# Mutating an antibody Fv against a yippee-like protein

The target was Protein yippee-like from Dinophyceae.

Target sequence: MGRFFQRFYNDDEPVYCCAACGAHVAQYKDLLSTNFRGRTGNALLFNQVINVTAGPLEDSVMTTGLHTIRCLFCVVCEERVGWKYEVAFEEDQKYKEGRFILEEELLSSTVQGMN

Starting Fv, numbered sequentially along each chain: VH: QVQLQQSGADLVRPGASVKLSCTASGFDITDTAMHWVKQRPEQGLEWIGRINAELGLRKYAPKFQDKATLTADTSSNTAYLQLSSLTSEDTAVYYCGRMAPRGSWGQGTTLTVSS VL: DIVMTQSQKLMSTSVGDRVSITCKASQIIRNRLAWYQQKPGQSPKPLIYLASTRYTGVPDRFTGSGSGTDFTLTINNVQSDDLADYFCLQVYSVPYTFGAGTKLELK

The predicted pose of the binder on its target:
């Protein structure tokens, strides 16, 4: 059944993987910041992610104000891995819109060999 | 503290249907895929399927496609396994759980199908 | 379906020993393999995921290794509490499939 095809990053690039199933979800080069927090602790902001499905819109009240987000789920195993910022209501927070959070505890890294 | 509380043992007649429940505490079932597994004493463990309640996605092993229906009620944080057209082959212990990285399994529900 | 073969159905050991339980997949599954422990009357307990990563709370005497098709669960310094059935599970493709299990008992 070919409902979707898992995408892979280049083998010689450092990547983050879904902790549950090992699917590639982000590259180190797309990492924008490590100064975020999520439900499981430390979180990482990325410019681009792959192999995720976005859930429905939800409002989230953060220390930086109201946001509208979508939770992100791995397409392979359907585990939650983070969220996407859709709307940031405070002007100084709008740089987040369209960007992605992955929660560090929900990731694994294949720094060596990127397999 | 994380817990999955499954419904109690059930004795049912062939041809009937049954709906087994699995209530989570300590995490939201919308954050994960919820899995169901069948265990018979002499035949080991069989994966039935999974449901991602947030995305509305269900996957079944082909063997269970016409036997099992997975549903969830997010307001009660409960996943359900419905089994239809019961036969003696459905006599088993049924487990619900979530897989990596924060694997948790319920205590199991014993289903006995007897005439 | 991917068939998971645990060729050792029963293994006898002594407290303090090192034991290796094997699991072979019928096709390449990369590292998408988990290990579970089950004692009589209990639900399966997660031990290892992604072939070699321990779940929180699992003692470090449990180690998983392998990738591709050949996988091993190694228990160092076996304790009496480790006597149980051990199952591998592939999570590479649906349907997910378990091995038949390896029972670990005392000599």

All structures and binding changes here were predicted by computation, not measured.

## 1. Heavy-chain A100M

For heavy-chain A100M, predicted binding was steady. This CDR-H3 residue rested against target Ala20 as either alanine or methionine, so the longer side chain found no new partner. Other binder residues lost some packing against target Ala19 and Cys21. The starting design remained the parent sequence.

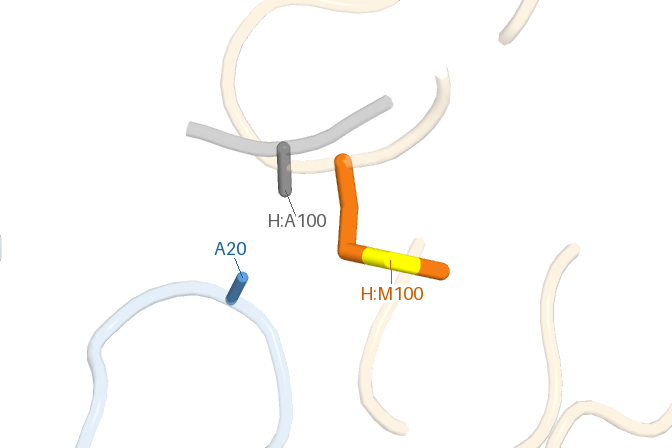
Heavy-chain A100M beside target Ala20, with the old side chain gray, the new one orange and the target blue. Only one of the repeated predictions is pictured each time, with dashes for its possible hydrogen bonds; a bond that most other predictions lack is treated as absent in the text.

## 2. Heavy-chain R50N and light-chain L50F

Under heavy-chain R50N and light-chain L50F, the modelled interface became far weaker. The CDR-H2 arginine had formed a salt bridge with target Glu78 and a hydrogen bond to the Val76 backbone, while the CDR-L2 leucine had touched target Ala19 and Cys21. The variant could not be placed reliably on the target, and neither mutation could be blamed alone. Both were dropped.

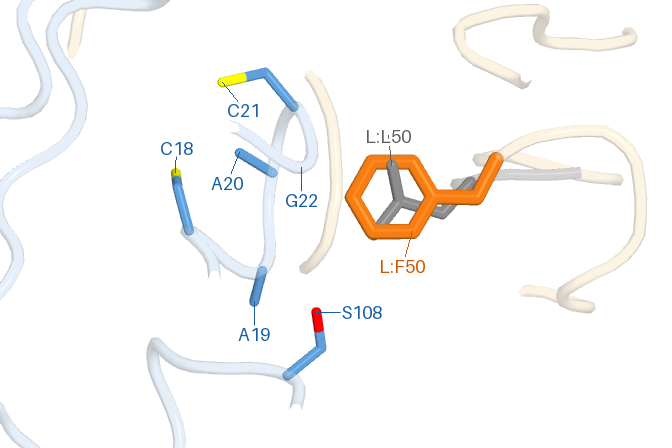
Light-chain L50F near target Ala19, Ala20 and Cys21.

## 3. Light-chain L50D

In the light-chain L50D variant, the predicted interaction was greatly weakened, and no dependable bound structure emerged. Leucine had offered a nonpolar surface to target Ala19 and Cys21. Aspartate is similar in size, but its charge was probably costly to bury there. Leucine stayed.

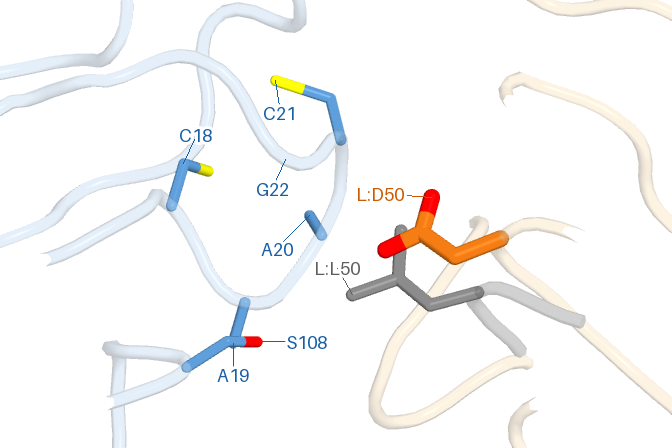
Light-chain L50D near target Ala19, Ala20 and Cys21.

## 4. Light-chain V91M

Light-chain V91M registered as a predicted affinity gain. Neither side chain made lasting contact with the target from this CDR-L3 position. Light-chain Arg32 even lost hydrogen bonds to target Gln6 and Gly22, so the contacts did not explain the improvement. This variant became the parent sequence.

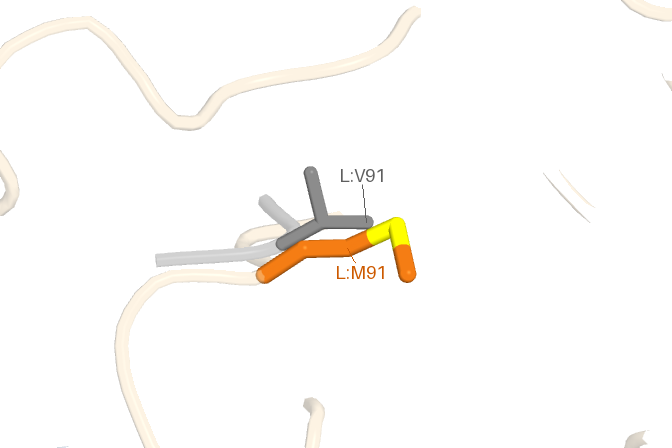
Light-chain V91M, with no target residue near enough to draw.

## 5. Heavy-chain R50S and light-chain R32L

Computationally, the binder carrying heavy-chain R50S and light-chain R32L bound less well than the parent sequence. Serine kept none of arginine's contacts with target Val76, Cys77 and Glu78. In CDR-L1, leucine packed against target Cys21 but could not replace arginine's hydrogen bond to that residue's backbone. Either loss could have mattered, and the pair was discarded.

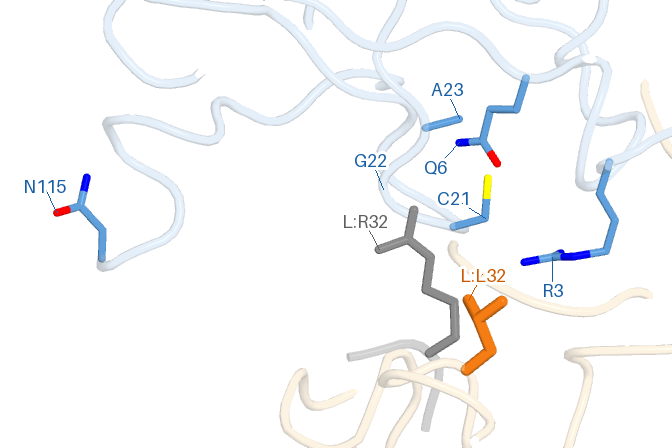
Light-chain R32L near target Gln6, Cys21 and Gly22.

## 6. Heavy-chain R58K

After heavy-chain R58K, expected affinity roughly matched that of the parent sequence. This CDR-H2 exchange conserved the positive charge, and neither residue consistently reached the target. It was not retained.

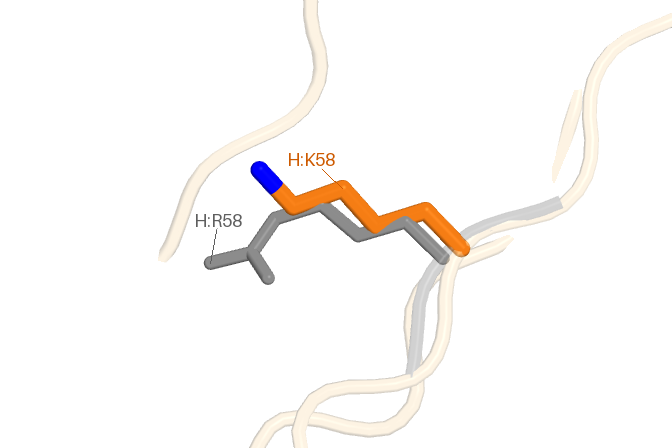
Heavy-chain R58K, with no target residue within drawing range.

## 7. Heavy-chain L55G

For heavy-chain L55G, predicted binding was much lower. The CDR-H2 leucine had lain against Thr53 and Phe73, both in target strands. Glycine removes that hydrophobic side chain and frees the backbone, which may be why no convincing complex emerged. Leucine was kept.

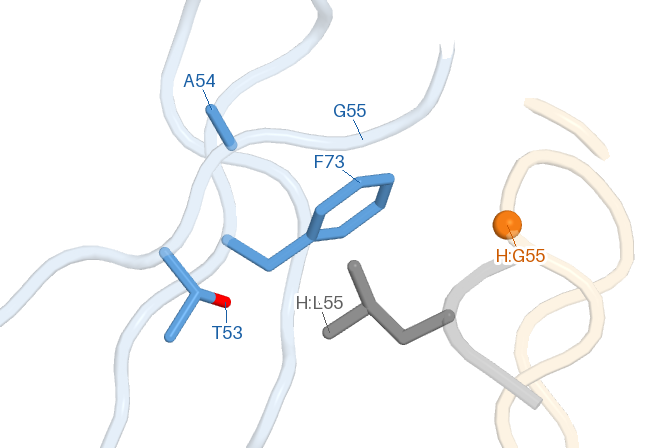
Heavy-chain L55G beside target Thr53 and Phe73.

## 8. Light-chain L50W and S93Q

Under light-chain L50W and S93Q, the computed interface became far weaker. Tryptophan kept target Cys21 and reached Cys17, Gly22, Ser108 and Met114, but both this position and heavy-chain Ala100 lost target Ala20. In CDR-L3, glutamine gave up serine's contact with target Met1. Touching more residues was evidently not enough, and neither mutation was adopted.

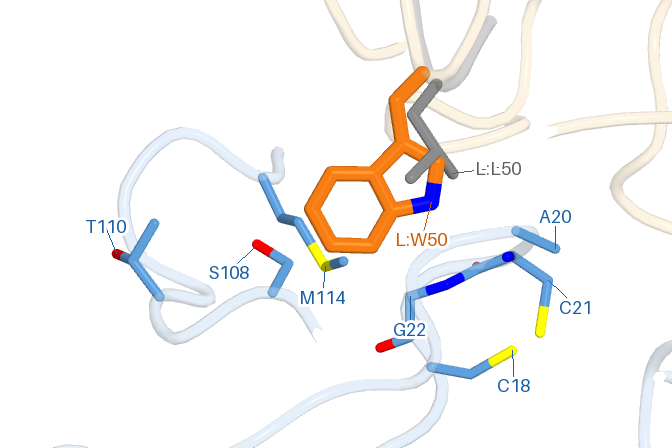
Light-chain L50W among target Ala20, Cys21, Ser108 and Met114.

## 9. Light-chain V94P

In the light-chain V94P variant, the predicted interaction was preserved. Both valine and proline only grazed target Met1 from CDR-L3. Light-chain Arg32 regained a hydrogen bond to the target Gly22 backbone while light-chain Leu50 lost target Ala20, perhaps an even trade. The parent sequence stood.

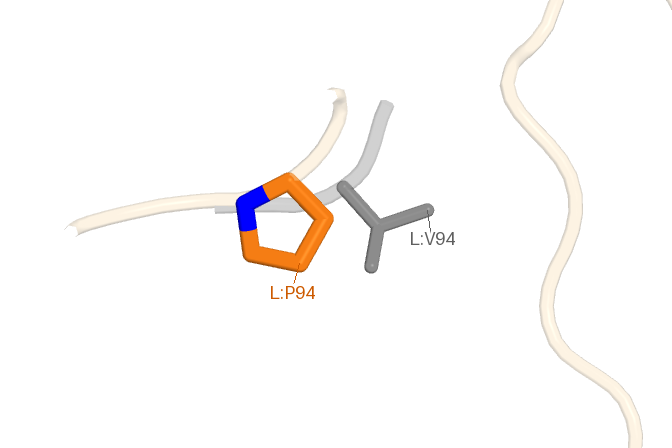
Light-chain V94P, with no target residue close enough to show.

## 10. Heavy-chain T32K and N52R

Heavy-chain T32K with N52R registered as a large predicted affinity loss. The CDR-H1 threonine had hydrogen-bonded to target Glu79, and the CDR-H2 asparagine had touched target Phe73 and bonded to the Glu78 backbone. Positive charges might seem suited to these glutamates, but long side chains may not have fitted. The variant's bound structure was too uncertain to tell, and both mutations were dropped.

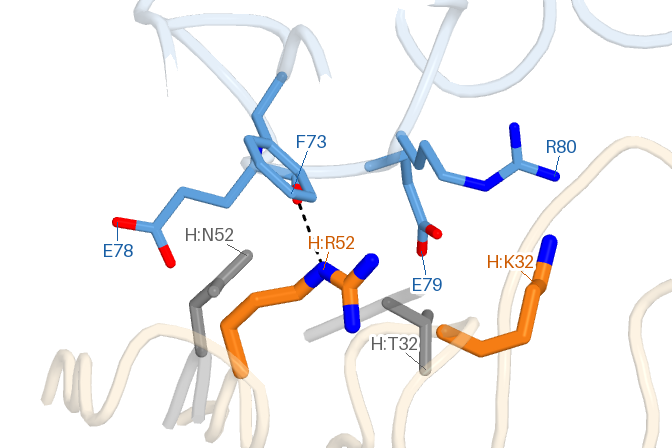
Heavy-chain T32K and N52R near target Phe73, Glu78 and Glu79.

## 11. Heavy-chain R50D

Computationally, the binder carrying heavy-chain R50D bound far less favorably than the parent sequence, with no trustworthy placement. An acid replaced the salt-bridge partner of target Glu78, probably turning attraction into repulsion. This agreed with both earlier paired mutations that removed the arginine, which was retained.

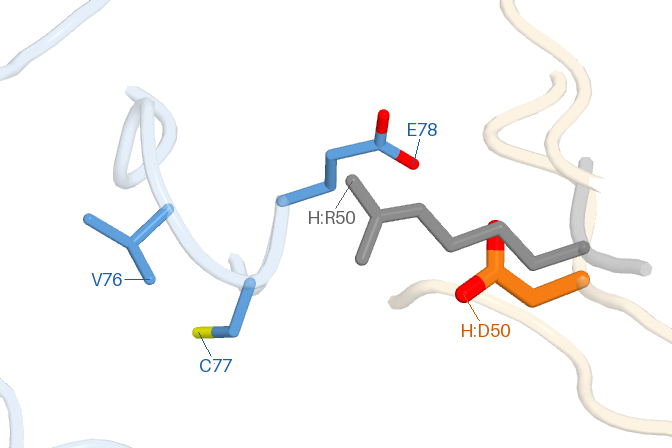
Heavy-chain R50D beside target Val76, Cys77 and Glu78.

## 12. Light-chain S93G

After light-chain S93G, the binder showed a predicted gain in affinity. Serine had packed against target Met1, whereas glycine only brushed Gly2. However, light-chain Val94 gained a backbone-to-backbone hydrogen bond with target Gly2, and heavy-chain Arg50 and Lys59 met target Phe4. Removing the side chain plausibly let the target's N-terminus settle against the binder. The mutation joined V91M in the parent sequence.

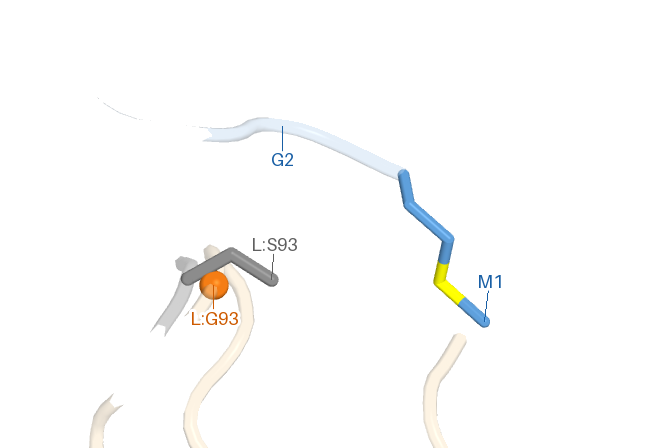
Light-chain S93G beside target Met1 and Gly2.

## 13. Heavy-chain D31V

For heavy-chain D31V, computed binding held level. This CDR-H1 position lost salt bridges to target Arg39 and Arg80 but kept its packing and backbone hydrogen bond with Arg80. The bridges apparently added little, as can happen when water competes for charges. Valine was not carried forward.

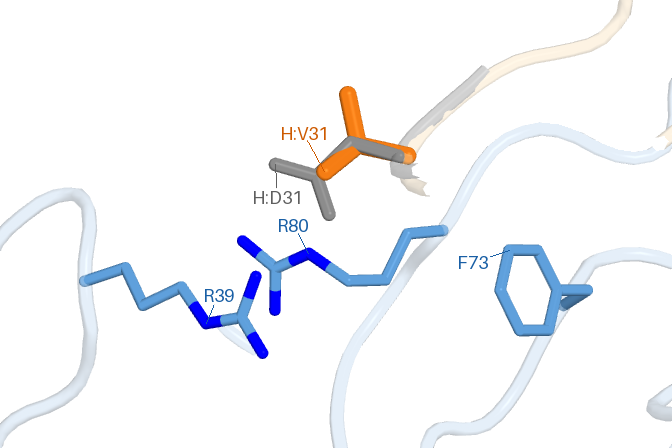
Heavy-chain D31V near target Arg39 and Arg80.

## 14. Heavy-chain P101N and light-chain Y92G

Under heavy-chain P101N and light-chain Y92G, the modelled interface became stronger. In CDR-H3, asparagine touched target Ala20 as proline had. In CDR-L3, glycine surrendered tyrosine's hydrogen bond and packing with target Arg3, merely skimming Arg3 and Phe4.

Light-chain Arg32 exchanged a hydrogen bond to the target Asn115 backbone for one to Gln6 and added packing against Val76, while heavy-chain Lys59 left target Phe4. Extra room may have allowed this rearrangement, but neither mutation was tested alone. Both entered the parent sequence.

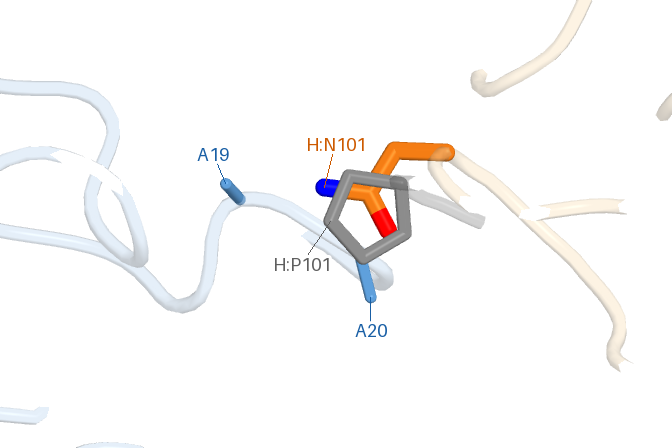
Heavy-chain P101N beside target Ala19 and Ala20.

## 15. Light-chain L50W

In the light-chain L50W variant, the predicted interaction was weakened. Now tested alone, tryptophan kept target Cys21 but traded Ala20 for Met114, and light-chain Arg32 lost target Gln6 and Val76. The large ring seemed to fit this site less well than leucine, which stayed.

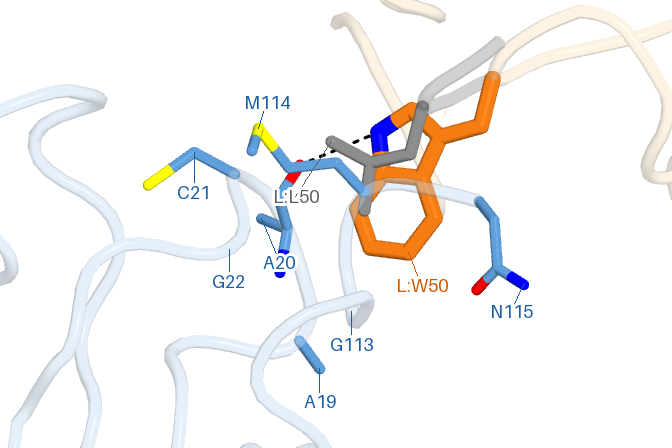
Light-chain L50W near target Ala20, Cys21 and Met114.

## 16. Heavy-chain D31T and light-chain R30Y

Heavy-chain D31T with light-chain R30Y registered as about neutral for predicted affinity. Threonine, like valine earlier, lost the salt bridges but preserved the backbone bond and packing with target Arg80. In CDR-L1, tyrosine kept arginine's contact with target Phe8 and added packing and a hydrogen bond to Arg3. The effects may have been small or offsetting, and neither mutation was kept.

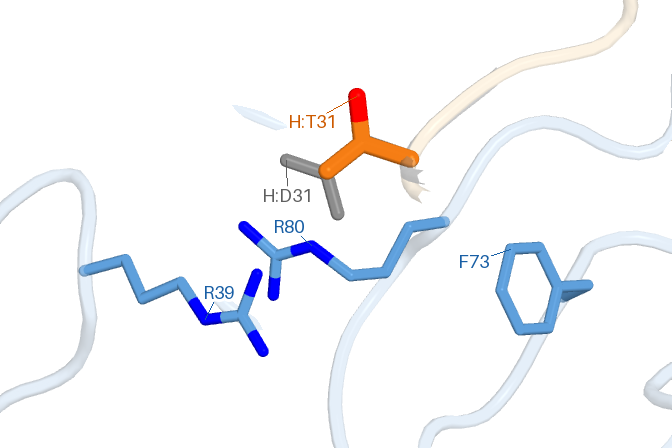
Heavy-chain D31T near target Arg39 and Arg80.

## What the predictions favored

The best design combined light-chain V91M, Y92G and S93G with heavy-chain P101N, and its predicted binding was far better than that of the starting Fv.

Final sequence: VH: QVQLQQSGADLVRPGASVKLSCTASGFDITDTAMHWVKQRPEQGLEWIGRINAELGLRKYAPKFQDKATLTADTSSNTAYLQLSSLTSEDTAVYYCGRMANRGSWGQGTTLTVSS VL: DIVMTQSQKLMSTSVGDRVSITCKASQIIRNRLAWYQQKPGQSPKPLIYLASTRYTGVPDRFTGSGSGTDFTLTINNVQSDDLADYFCLQMGGVPYTFGAGTKLELK

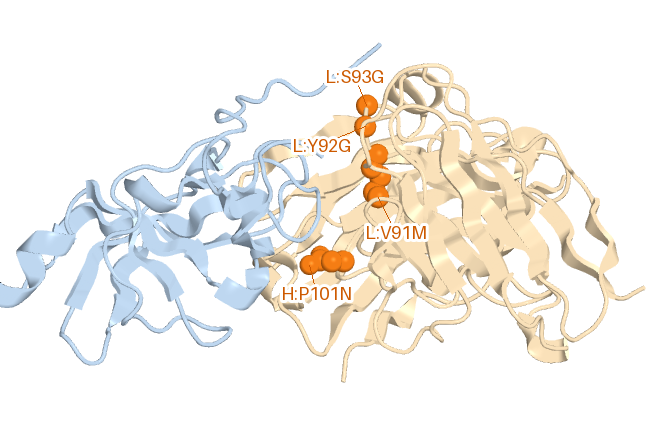
The final complex, with the target pale blue, the binder pale orange and the mutated side chains as orange spheres.

On the heavy chain, the predictions favored arginine at 50 opposite target Glu78, hydrophobic leucine at 55 against target Thr53 and Phe73, and, judging from a paired mutation, short polar residues at 32 and 52. Position 31 did not need its charge, and kept its backbone bond to target Arg80 with either replacement.

On the light chain, they favored a medium-sized nonpolar residue at 50 against target Ala20 and Cys21, glycine at 93 beside the target's N-terminus, and methionine at 91 for reasons the contacts left open. Support for light-chain Arg32 and Gly92, and for heavy-chain Asn101, came only from paired mutations.

The predictions argued against aspartate at position 50 of either chain, tryptophan at light-chain 50, glycine at heavy-chain 55, and long basic side chains together at heavy-chain 32 and 52.